# Side-chain changes in a minibinder against a CesT family chaperone

The target is a Burkholderiaceae protein of the Tir chaperone (CesT) family, and the sequence used may represent just one domain of it.

Target sequence: MNHARYTRFVRDLCASAALDDPAPLLESGRFVIEGHAVTLDYDERRDPAHVRVLTDLGELAAAEREEVCRTALEANFHTATPWDGMVCLDPASARLNYLLFFPLDGSRSGGELIGKIWQLVDGREDE

Starting binder, a 64-residue helical minibinder: SDSDRILIRIIARVLRYRFGFTPAAARRFLEKAATNPELRRRGVDLLRNISKLPRRIDPDDFMR

The predicted pose of the binder on its target:
Amino acid sequence: MNHARYTRFVRDLCASAALDDPAPLLESGRFVIEGHAVTLDYDERRDPAHVRVLTDLGELAAAEREEVCRTALEANFHTATPWDGMVCLDPASARLNYLLFFPLDGSRSGGELIGKIWQLVDGREDE
Amino acid sequence: SDSDRILIRIIARVLRYRFGFTPAAARRFLEKAATNPELRRRGVDLLRNISKLPRRIDPDDFMR
Repeated sequence: MNHARYTRFVRDLCASAALDDPAPLLESGRFVIEGHAVTLDYDERRDPAHVRVLTDLGELAAAEREEVCRTALEANFHTATPWDGMVCLDPASARLNYLLFFPLDGSRSGGELIGKIWQLVDGREDE
Repeated sequence: SDSDRILIRIIARVLRYRFGFTPAAARRFLEKAATNPELRRRGVDLLRNISKLPRRIDPDDFMR
């Protein structure tokens, strides 16, 4: 049911990213773009219509953590939208992640997600 | 530092989505701010005074 939509999304993503075999990504939910770990977190029970996509932004030096986290929270207030996502602190690792919700309704492609992530981590333009 | 790199990416998103920077202008900000502490501080100040600012700002003026 919703597993089929998620599976189709992962296959589309692999095709867009020139990955041969979707099975490892389906099993792990993890891949890497420009040295940044990306996690696909899909749970039909939580939200069958979206995938939580977490992109690792990196570790904060302890001395700068409070200021950078405050800035991230303030930025989220002005920029977070369903597609643009938000900056979050992973409590287990104390690393900042970019979190967005990818819709499984066919309105967006795996290529658009890859482009969004590249823009986030590298600042590169789609076009 | 690594924290500086993260900070300027956060600011670049604000410039892009709140102040109308093009992707190219945001990339120029990232490149300049990587080695320019004054520009980084200007970005933080911009966010903290956001209610006093127009929806759009000129990227060239801001990065001057």

The site centres on a target helix that presents Glu64, Glu67, Thr71, Ala72, Glu74, Ala75 and His78. It extends over neighbouring strands and loops, including the target's C-terminal tail. The binder meets it mainly through its own first and third helices.

All structures and binding outcomes here come from computational prediction, with no laboratory measurement. Each candidate carries one change and is compared with the parent sequence, meaning the best design up to that point.

## Arg48 to Phe

Set against the parent sequence, the Arg48 to Phe candidate is predicted to bind worse. Arg48, in the binder's third helix, forms salt bridges with target Glu67 and Glu74, although it also lies near the positive target Arg70. With phenylalanine, the binder cannot be placed reliably. Losing the salt bridges is a likely cause, and arginine stays.

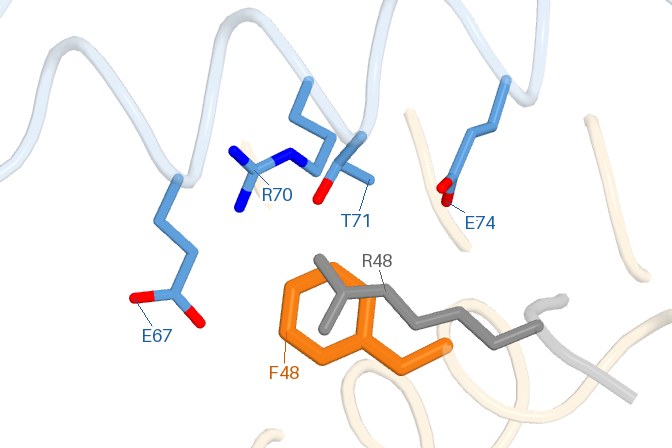
Arg48 to Phe, with the old side chain in gray, the new one in orange, and target Glu67, Arg70, Thr71 and Glu74 in blue. Each close-up shows one of several predicted models, with close polar atoms joined by dashes; only those that persist from model to model count as bonds in the text.

## Ile10 to Thr

The predicted effect of Ile10 to Thr is a reduction in binding. From the binder's first helix, Ile10 rests against target Thr71 and Ala72, while the candidate has no dependable bound arrangement. Threonine is smaller and more polar, so it probably covers this patch less well. The change is dropped.

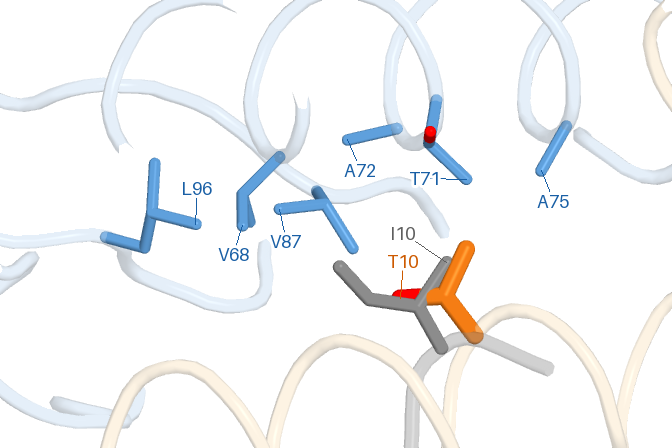
Ile10 to Thr among target Val68, Thr71, Ala72, Ala75, Val87 and Leu96.

## Asp4 to Ala

With Asp4 changed to Ala, the binder is expected to hold the target more strongly. Asp4, early in the binder's first helix, puts a negative charge close to target Glu64. Alanine makes no lasting contact, so the benefit plausibly comes from removing repulsion. Ala4 enters the parent sequence.

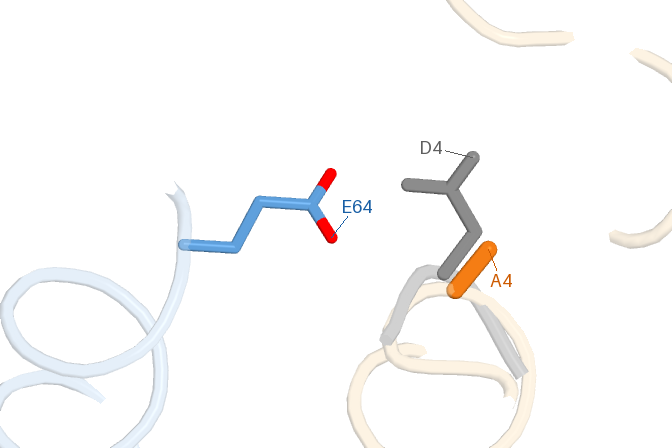
Asp4 to Ala beside target Glu64.

## Tyr17 to Lys

Once Tyr17 is changed to Lys, the modelled interaction strengthens. In the binder's first helix, tyrosine lies against target Thr79 and Asp84 and hydrogen bonds to target Asp84 and Lys116. Lysine still touches the first two and forms a salt bridge with Asp84. That pairing appears to outweigh the nearby like charge of Lys116, and Lys17 is carried forward.

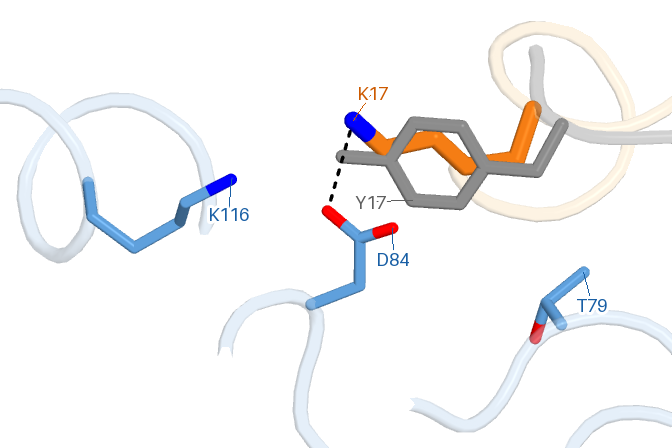
Tyr17 to Lys with target Thr79, Asp84 and Lys116.

## Leu47 to Arg

What Leu47 to Arg produces is far weaker predicted binding. Leu47, in the binder's third helix, sits against target Thr71, Glu74 and Ala75. Arginine leaves the binder's placement uncertain. Despite the nearby glutamate, a long charged side chain probably suits this close-fitting spot poorly. The parent sequence keeps leucine.

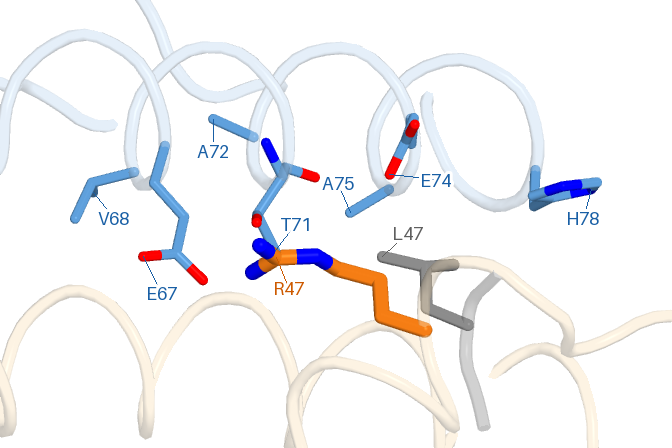
Leu47 to Arg, overlaid on the parent's pose, with target residues including Thr71, Glu74 and Ala75.

## Ile10 to Glu

Computed affinity after Ile10 to Glu stands far below that of the parent sequence. Where isoleucine fits against target Thr71 and Ala72, glutamate yields no trustworthy complex. Together with the threonine result, this suggests that the position needs a nonpolar side chain and that burying a charge is especially costly. Ile10 remains.

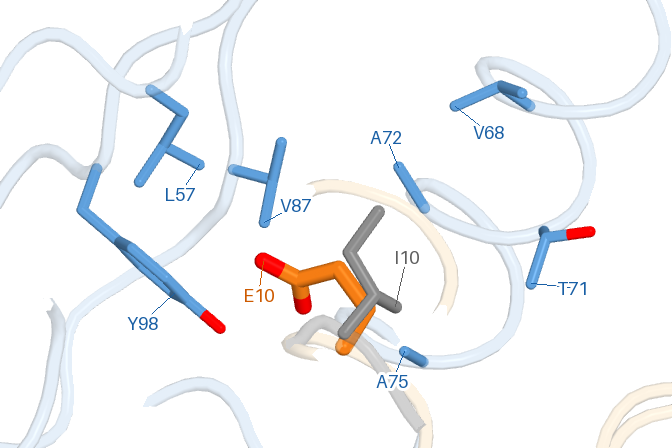
Ile10 to Glu, overlaid on the parent's pose, with target residues including Leu57, Thr71, Ala72 and Val87.

## Leu47 to Lys

The Leu47 to Lys candidate is predicted to bind far worse than the parent sequence. No reliable structure emerges to show what replaces leucine's contacts with target Thr71, Glu74 and Ala75. Lysine is slimmer than arginine yet fares similarly, which points to their shared charge or length as the difficulty. The change is set aside.

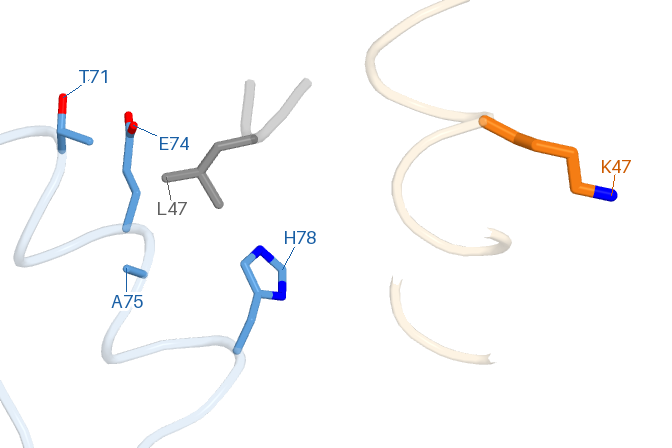
Leu47 to Lys, overlaid on the parent's pose, with target Thr71, Glu74, Ala75 and His78.

## Leu47 to Val

The effect of Leu47 to Val on predicted binding is an improvement. Valine keeps the contacts with target Thr71, Glu74 and Ala75, and elsewhere binder Arg13 gains one with target Leu120. A shorter side chain that is still nonpolar may let the helices settle together more comfortably, though the local contacts do not establish this. Val47 joins the parent sequence.

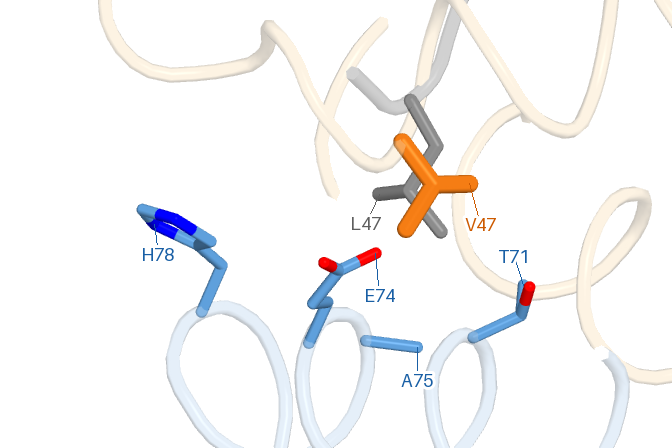
Leu47 to Val facing target Thr71, Glu74, Ala75 and His78.

## Lys17 to Arg

If Lys17 is changed to Arg, the binder is expected to bind about as strongly as before. Arginine reproduces the contact with target Thr79, the salt bridge with target Asp84 and the closeness to target Lys116. Either positive side chain seems to serve, and lysine is retained.

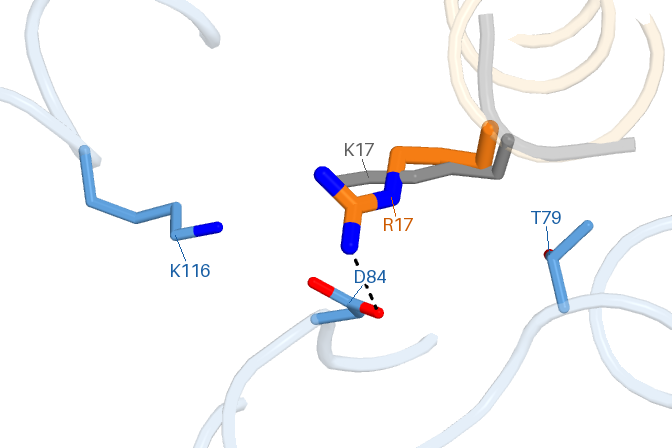
Lys17 to Arg near target Thr79, Asp84 and Lys116.

## Val44 to Leu

Once Val44 to Leu is introduced, the computed interaction weakens sharply. Val44, in the binder's third helix, touches target Glu67, whereas leucine meets target Thr71. Binder Leu7 also loses its contact with target Val68, and binder Val47 its contact with target Ala75. The extra bulk may wedge the surfaces apart, and valine stays.

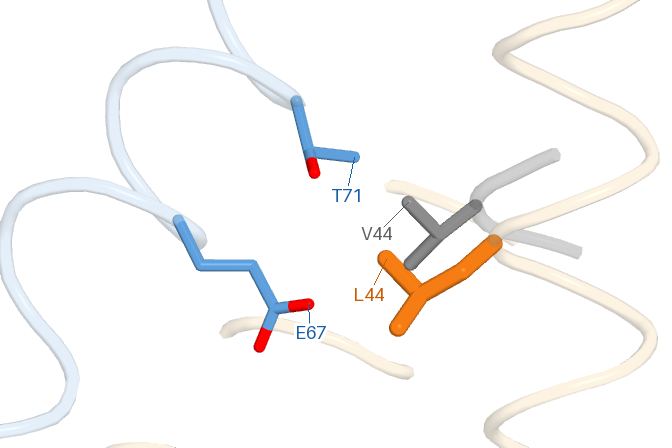
Val44 to Leu with target Glu67 and Thr71.

## Leu30 to Phe

Leu30 to Phe leaves predicted binding essentially unaltered. Leu30, in the binder's second helix, only grazes target Gly123, and phenylalanine finds no consistent partner. The larger nonpolar surface apparently goes unused, so the change is not adopted.

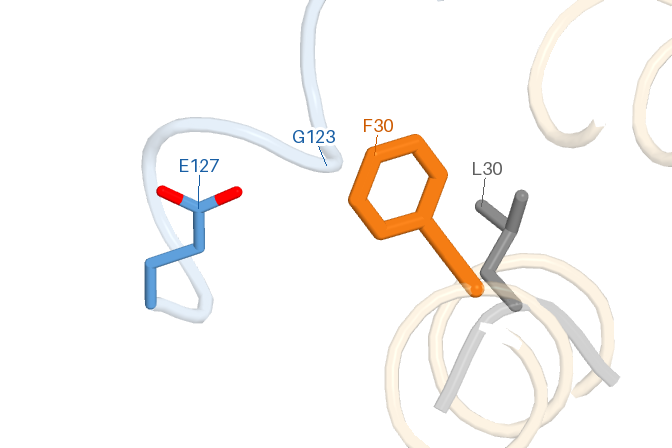
Leu30 to Phe near target Gly123 and Glu127.

## Ile50 to Ala

Modelled affinity after Ile50 to Ala stands above that of the parent sequence. Both side chains meet target His78 from the binder's third helix, and elsewhere binder Ile6 gains a contact with target Leu60. Less bulk may allow a small adjustment in how the binder sits. Ala50 is carried forward.

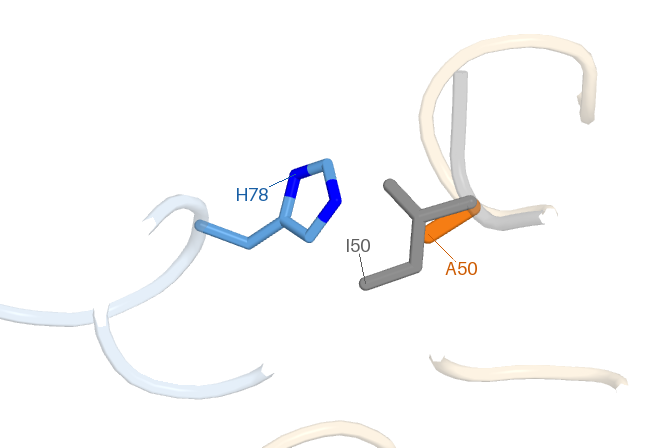
Ile50 to Ala beside target His78.

## Arg41 to His

Compared with the parent sequence, the Arg41 to His candidate has roughly equivalent predicted binding. Arg41, in the binder's third helix, forms a salt bridge with target Glu67, while histidine makes no persistent contact. This particular bridge therefore seems to contribute little. With nothing gained, arginine remains.

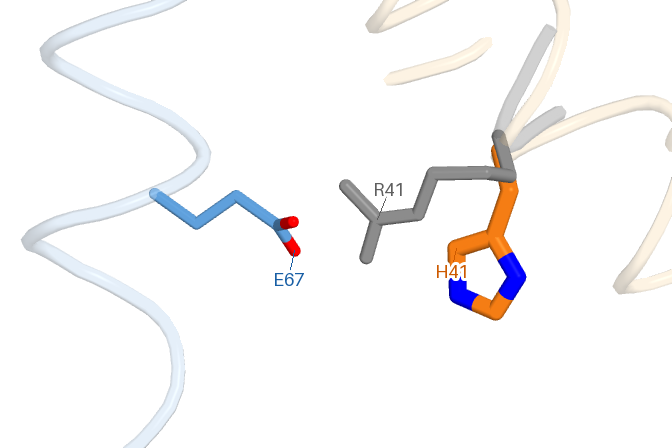
Arg41 to His with target Glu67.

## Ala24 to Asn

The computed effect of Ala24 to Asn on binding is about neutral. Neither residue engages the target consistently from this position in the binder's second helix, which probably explains the tolerance. The parent sequence is unchanged.

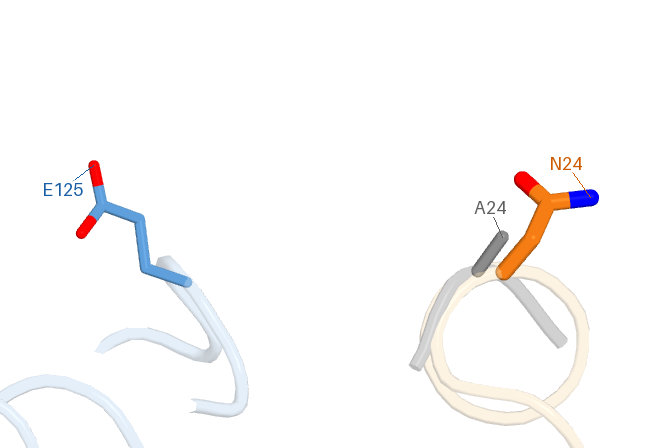
Ala24 to Asn with target Glu125.

## Lys17 to Gln

With Lys17 changed to Gln, the binder is expected to hold the target less strongly. Glutamine gives up the salt bridge with target Asp84 and the contact with target Thr79, only brushing target Asp84 and Tyr98. A new contact between binder Arg9 and target Val121 apparently does not compensate. Since lysine outranks both tyrosine and glutamine and roughly ties with arginine, positive charge looks like the useful feature. Lys17 stays.

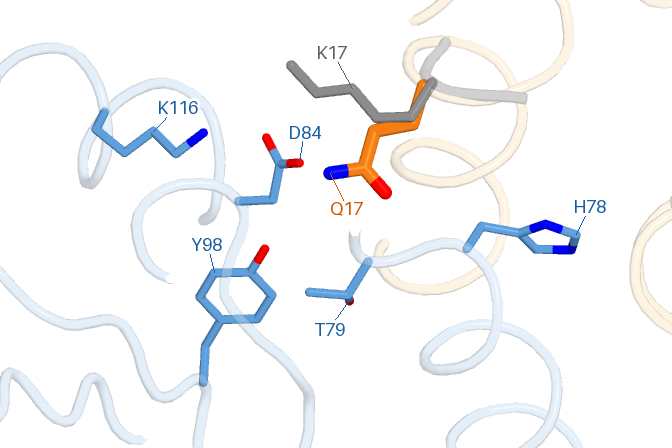
Lys17 to Gln among target His78, Thr79, Asp84, Tyr98 and Lys116.

## Leu30 to Arg

Once Leu30 becomes Arg, the predicted interaction strengthens. Leucine merely skims target Gly123, but arginine forms salt bridges with Asp126 and Glu127 in the target's tail. Binder Arg9 also gains contact with target Gly123 and a salt bridge with target Glu125, while losing a hydrogen bond to the backbone of target Val121. Binder Ile6 parts from target Leu60, and binder Lys17 fits less closely against target Asp84, though their salt bridge survives.

Charge pairing with the acidic tail, which neither leucine nor phenylalanine can offer, probably outweighs these losses. Arg30 is kept.

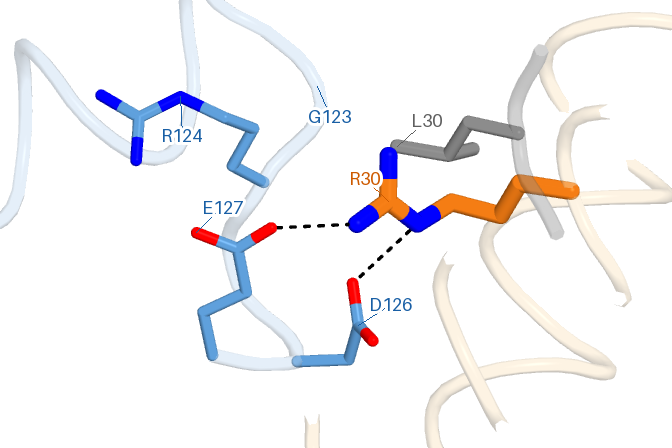
Leu30 to Arg with target Gly123, Arg124, Asp126 and Glu127.

## The best-ranked design

The best design combines Asp4 to Ala, Tyr17 to Lys, Leu30 to Arg, Leu47 to Val and Ile50 to Ala. It is predicted to bind far better than the starting binder, and its interface is modelled with confidence.

Final sequence: SDSARILIRIIARVLRKRFGFTPAAARRFREKAATNPELRRRGVDLVRNASKLPRRIDPDDFMR

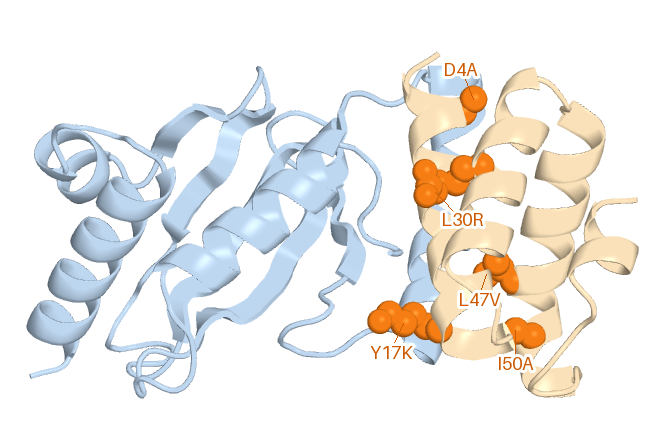
The whole final complex, with the target in pale blue, the binder in pale orange and the side chains that differ from the start as orange spheres.

## What this target wants from a binder

The predictions favor a closely fitted nonpolar centre. Binder Leu7, Ile10, Val14 and Val47 cover the target helix around Val68, Thr71, Ala72 and Ala75, while binder Ile6 rests on target Leu57 and Gly58. Along the binder's third helix, compact side chains do best among those tried: valine at 44 and 47, and alanine at 50.

Around this centre, they favor positive binder residues facing the target's acidic groups: Lys or Arg at 17 for Asp84, Arg48 for Glu74, and Arg9 and Arg30 for the tail from Glu125 to Glu127. Binder Ser3 and Arg13 add hydrogen bonds, although no candidate tests them.

In the binder, the predictions argue against polar or charged residues at 10, long positive ones at 47, extra bulk at 44, a negative charge at 4, and loss of the positive charge at 17 or 48.